Minibinder design against a Microplitis odorant-binding protein

The target is the general odorant-binding protein 83a-like from the wasp Microplitis, and the binder is a 76-residue, three-helix miniprotein. All structures and binding effects described here come from computation, not from experiments.

Target sequence: MMCNIYTIAFATFFIMSINFFHTEGLLKIEQVENMMKPMGKSCAAKTGLTPELQEAHKNRDFVDDEKLKCYIYCICKMTKMLDKDNNVNLDSVRKQLRAVLPEDLAEKSIKAHEECTAKVTTKESCELAYQYAICFHGIVPDLYFFP

Starting binder: MSPEDREKYDALVAEKAGLFIDKLKEEGLLDDEEADELRAEIEAKMDKWLEENAGSGPDEDDILSAVWNVLIDILQ

Predicted starting complex, target first:
Amino acid sequence: MMCNIYTIAFATFFIMSINFFHTEGLLKIEQVENMMKPMGKSCAAKTGLTPELQEAHKNRDFVDDEKLKCYIYCICKMTKMLDKDNNVNLDSVRKQLRAVLPEDLAEKSIKAHEECTAKVTTKESCELAYQYAICFHGIVPDLYFFP
Amino acid sequence: MSPEDREKYDALVAEKAGLFIDKLKEEGLLDDEEADELRAEIEAKMDKWLEENAGSGPDEDDILSAVWNVLIDILQ
């Protein structure tokens, strides 16, 4: 059975197009967490996050401590999740999540972000980030990826 | 921007891009050739970002944040 040149060319073009747009670009949560470690290291240094507070946060114990709150806020700012007025930029959040996560996980995470944006009303920098993280983790604990 | 500032920012961009590329390679998501291509694309987009933003005096964290945002644009 002769394989025609159009079938081979189409398959090659389709494979190259898939690799260009989706070359293993979709990440699992663990891989997103690993990608965010440089931001976590910078924010831990900037806010004075102690090793004890960092360990508690990795276990998703949201200790009521200003250093942890400001650590979370620092990461929110670096990722452009928050604008200069401490409003959640849902367009930025959606873009980032759709770029890095599989579609079903991205949409689940986006829905939780939309809910927590509506629920958290404080504009106090570190307190906003803290309440938002608790809200988000409460809805989709397996999708909270801050290191 | 001054030649001194350009050299400083180019070094910071290379450093911050390397942090993300090294993580992607550790996860098995890039081979060496793909990493070289991604680095070149990040650096090209960051050249444009610097033309627009160097006047504001971005610090090291601003550069890290910008490299992240450029990477997200590439992955789109």

The site is mostly helical. Target residues M35, P38, M39 and M78 form a nonpolar patch, bordered by polar Q31, N34, S42, K46, K95 and Q96. The starting binder meets it mainly with helices 1 and 3. Each trial alters the parent, meaning the leading design at that point, and is compared with it.

Trial 1. N69Y and L75D, both in helix 3, greatly reduce predicted binding. In the parent, N69 grazes target M78, T79, K80 and Q96, and L75 grazes target F21, A99 and V100. The variant cannot be placed reliably. Tyrosine may be too bulky, or aspartate ill suited to nonpolar neighbors, but the pair cannot be separated.

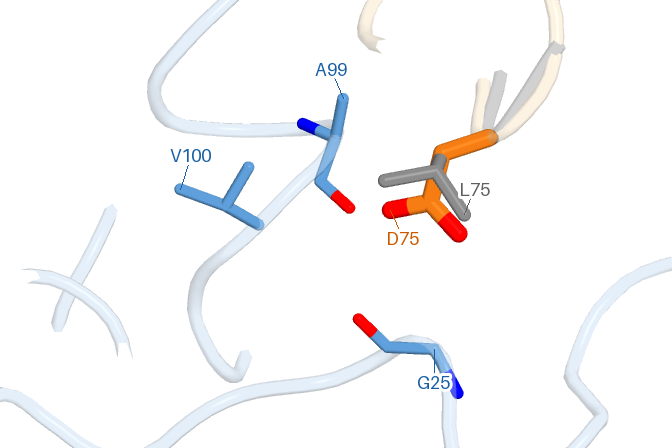
L75D on the parent's pose near target G25, A99 and V100, with the old side chain gray, the new one orange and target residues blue. Throughout, dashed lines are the polar contacts of just the one model drawn; a bond that most other predictions lack is treated as absent in the text.

Trial 2. E27D in helix 1 with N69Q in helix 3 is computed to be unfavorable. E27 lies against target Q31 and N34 and hydrogen-bonds to N34, whereas the shorter D27 only brushes target R98. Q69 rests on target M39, and the binder sits differently. Losing the N34 bond may contribute, though either change could be responsible.

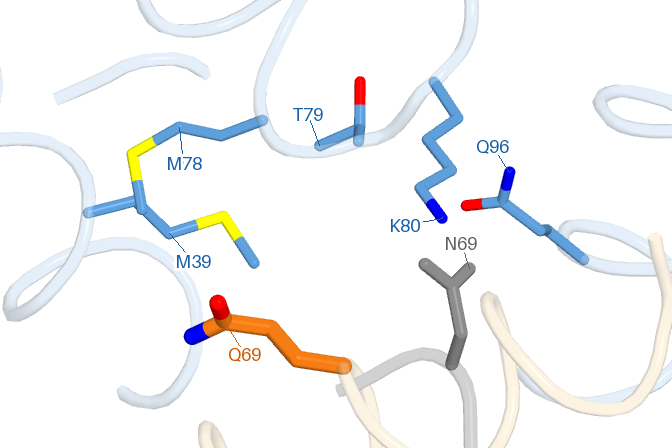
N69Q with target M39, M78, T79, K80 and Q96.

Trial 3. With L64N in helix 3, predicted binding is sharply reduced. Leucine covers target P38, M39 and M78, while asparagine keeps only M78. Binder K23 gains contact with P38, evidently without compensating. A polar amide is probably a poor cover for this oily patch.

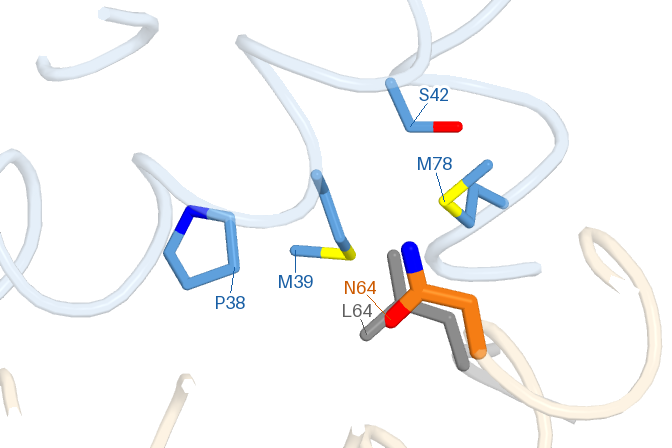
L64N with target P38, M39, S42 and M78.

Trial 4. L29N, in the loop after helix 1, and W68D, in helix 3, are together computed to be strongly unfavorable. In the parent, L29 touches target L27, and W68 lies across target M35, M39 and T79 while hydrogen-bonding to Q96. No dependable pose emerges for the variant. Both changes remove nonpolar surface, so either or both could explain the loss.

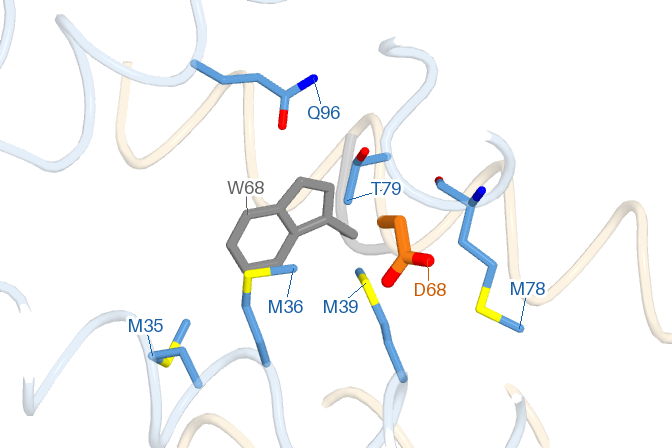
W68D on the parent's pose, with target M35, M36, M39, M78, T79 and Q96.

Trial 5. E27Q greatly reduces predicted binding. Glutamine matches the size of the glutamate that meets target Q31 and N34, and can also hydrogen-bond, yet the binder's placement becomes uncertain. This suggests that the charged carboxylate matters, perhaps as a stronger hydrogen-bond acceptor for N34.

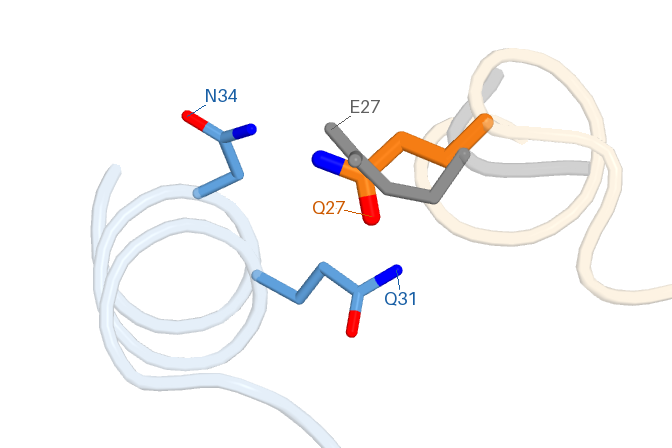
E27Q on the parent's pose, with target Q31 and N34.

Trial 6. For D61Y and W68T, both in helix 3, predicted binding is much reduced. The parent's D61 forms a salt bridge with target K46, hydrogen-bonds to S42 and touches M78. Tyrosine cannot form that bridge, and threonine is too small to span the target methionines as W68 does. The variant has no trustworthy pose, and neither change is isolated.

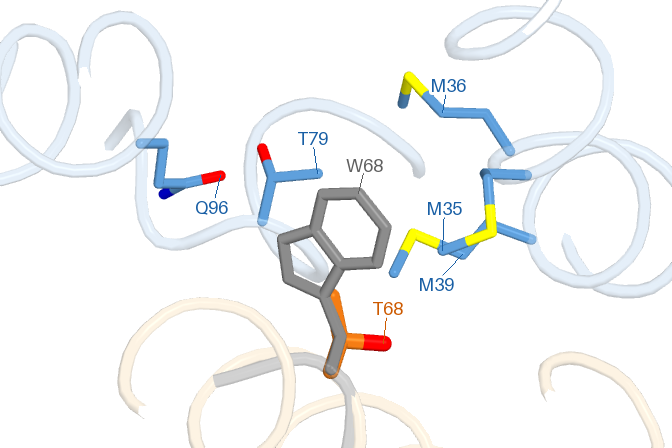
W68T on the parent's pose, with target M35, M36, M39, T79 and Q96.

Trial 7. E27R with the helix 3 change L71Y is computed to be highly unfavorable. Arginine reverses the charge beside target Q31 and N34, and tyrosine enlarges a residue that only skims target M35. The model finds no convincing placement. The result fits a preference for glutamate at 27, although Y71 may also contribute.

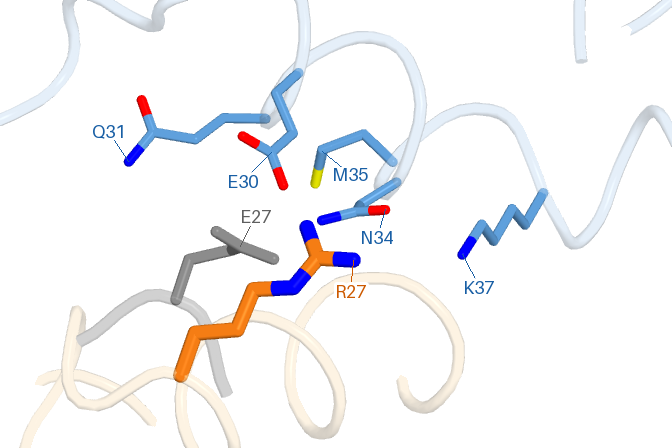
E27R on the parent's pose, with target E30, Q31, N34, M35 and K37.

Trial 8. D47Q in helix 2 improves predicted binding, and the variant becomes the parent. Neither residue touches the target consistently, though binder K23 gains contact with target P38. The contacts do not really explain the gain. Glutamine favors helices more than aspartate does, so it may steady the binder's fold.

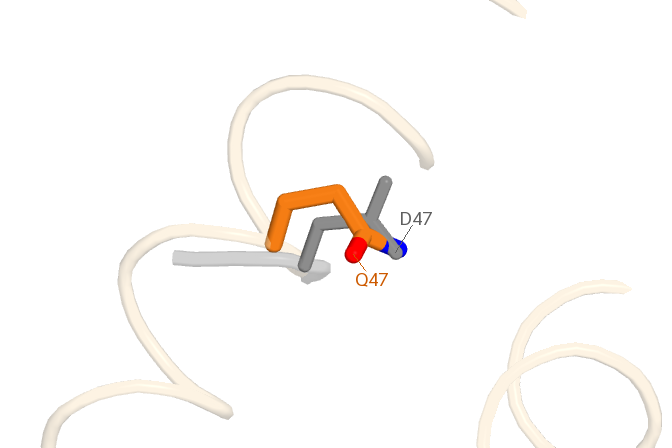
D47Q, with no target residue close enough to be drawn.

Trial 9. E33K, also in helix 2, leaves predicted binding essentially unchanged and is not kept. Neither side chain makes lasting contact with the target, which may be why the charge reversal is tolerated. Binder L75 loses a contact with target F21 at no evident cost.

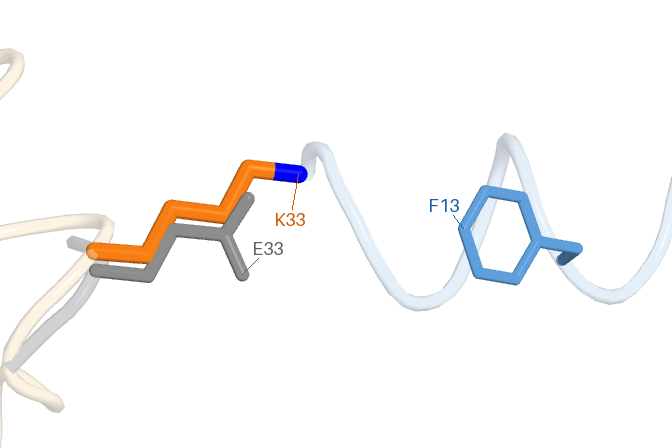
E33K with target F13.

Trial 10. Q76A, at the binder's C-terminus, is computed to be favorable and is carried forward. Glutamine rests against target K95, while alanine only grazes K95 and A99. No new interaction accounts for the improvement, but the glutamine's contact appears dispensable.

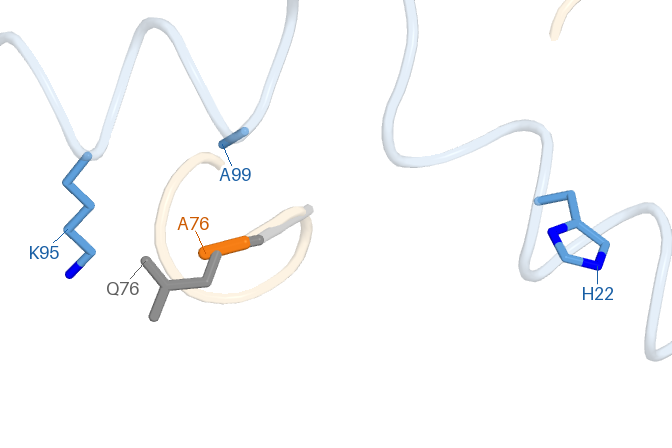
Q76A with target H22, K95 and A99.

Trial 11. With D73W in helix 3, predicted binding is heavily reduced. Aspartate forms a salt bridge with target K95, which the bulky, neutral tryptophan cannot replace, and the complex is no longer modelled reliably. The lost charge pair, the added bulk or both are likely causes.

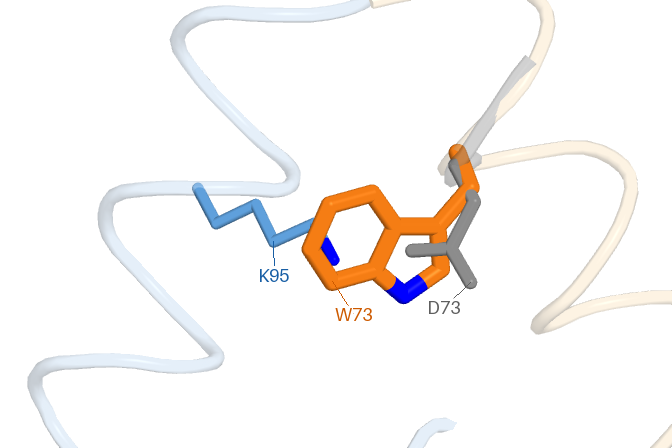
D73W on the parent's pose, with target K95.

Trial 12. E27T and N69Y together are computed to be very unfavorable. In this parent, N69 hydrogen-bonds to the backbone of target M78 and leans on K80, while E27 still bonds to target N34. Threonine lacks glutamate's reach and charge, and tyrosine is unlikely to reproduce asparagine's close fit. The resulting pose is too uncertain to interpret, and the two effects remain entangled.

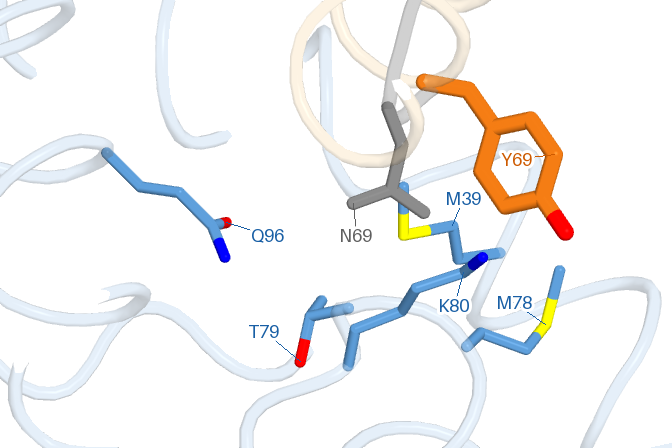
N69Y with target M39, M78, T79, K80 and Q96.

Trial 13. A76L greatly reduces predicted binding. Alanine makes only glancing contact with target K95 and A99, and with leucine no reliable pose is found. Length alone is an unlikely cause, since glutamine fits here. A branched, nonpolar side chain may suit this edge poorly.

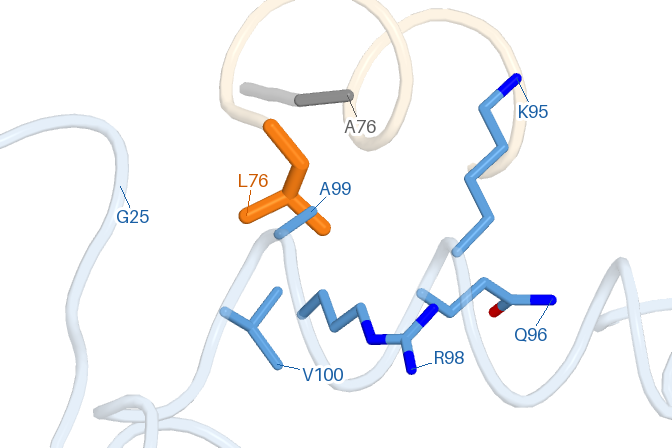
A76L on the parent's pose, with target G25, K95, Q96, R98, A99 and V100.

Trial 14. The helix 3 pair L64F and L75Y is computed to be strongly unfavorable. F64 keeps leucine's contacts with target P38, M39 and M78 and adds S42. Y75 lies on target M35, whereas L75 skims G25, A99 and V100. Binder L71 also gains M35, but K23 trades target N34 and M35 for K37, and E27 loses Q31. One or both rings may be displacing helix 1, so added contacts need not mean a better fit.

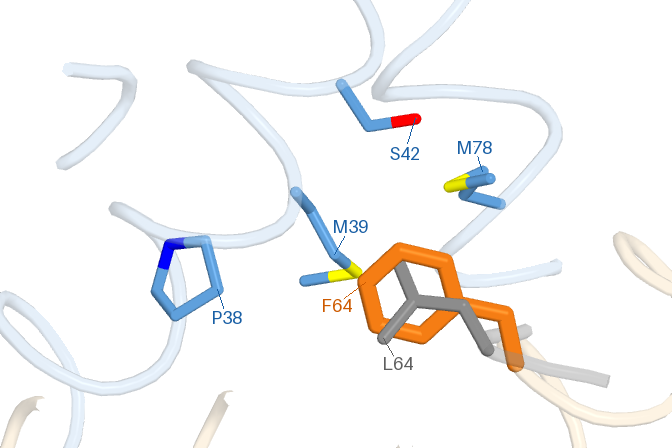
L64F with target P38, M39, S42 and M78.

Trial 15. With L75K and A76Q, predicted binding is improved, and both changes are kept. Where L75 makes only light contact, K75 lies against target F21 and A99 and hydrogen-bonds to the backbone of G25 and A99. Q76 again rests on target K95. The variant differs from the trial 8 design only by L75K and is computed to surpass it, which points to lysine as the source of the gain. Its long carbon chain probably supplies packing while its amine reaches backbone carbonyls.

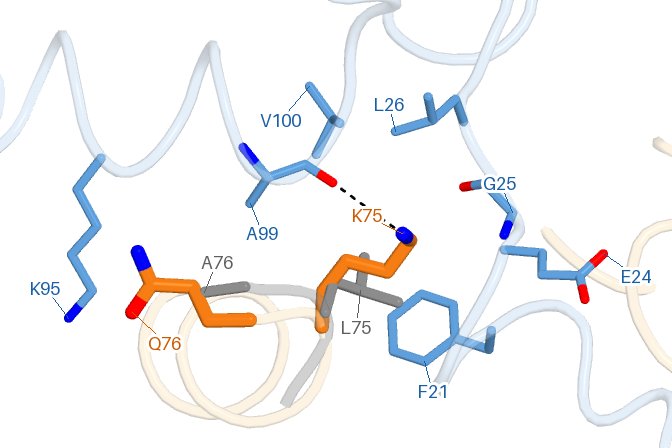
L75K and A76Q with target F21, E24, G25, L26, K95, A99 and V100.

Trial 16. F20L in helix 1 with L71N in helix 3 greatly reduces predicted binding. L20 keeps phenylalanine's contact with target P38, but position 71 moves from target F21 to M35. The binder shifts, with L19 losing target P38 and K23 losing N34 and P38. Reduced nonpolar bulk at either position may loosen the seating of helix 1.

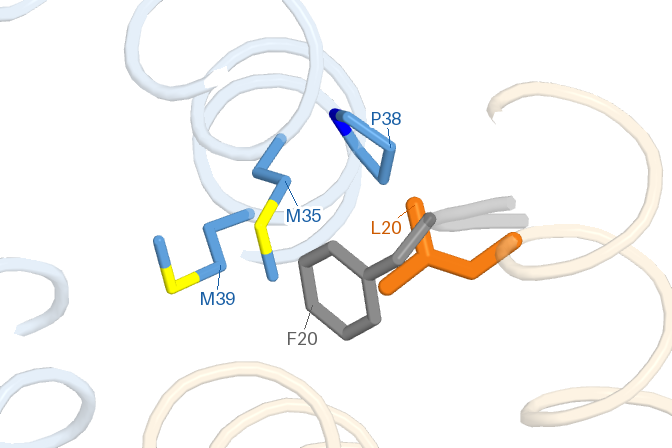
F20L with target M35, P38 and M39.

The best design overall comes from trial 15. It differs from the start by D47Q and L75K, its predicted binding is greatly improved, and its interface is modelled with confidence.

Final binder: MSPEDREKYDALVAEKAGLFIDKLKEEGLLDDEEADELRAEIEAKMQKWLEENAGSGPDEDDILSAVWNVLIDIKQ

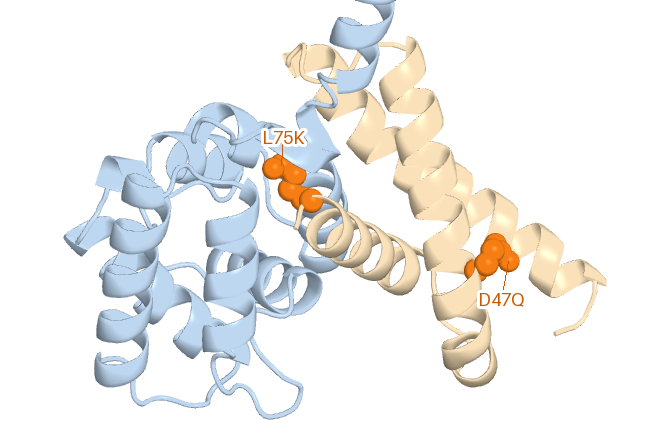
The final complex, with the target pale blue, the binder pale orange and the side chains that differ from the start as orange spheres.

The predictions favor a nonpolar center with well-matched polar residues around it. Binder L64 and W68 cover the target's methionine patch, L19 and F20 meet target P38, and L24, L38, L71 and I74 gather around target F21. Leucine at 64 is supported by a single change, while F20, W68 and L71 are tested only in pairs.

At the rim, the predictions favor glutamate at binder position 27 for target N34, aspartate at 73 for target K95, and lysine at 75 for the target backbone at G25 and A99. Binder D61, paired with target K46, and N69, bonded to the backbone of target M78, also look worth keeping, on less direct evidence. Glutamine is preferred to aspartate at 47, away from the interface, and position 76 accepts alanine or glutamine. The changes computed to be worth avoiding are polar replacements in the nonpolar center, any of the tested substitutes for E27, leucine at 76, and bulky aromatics at the rim.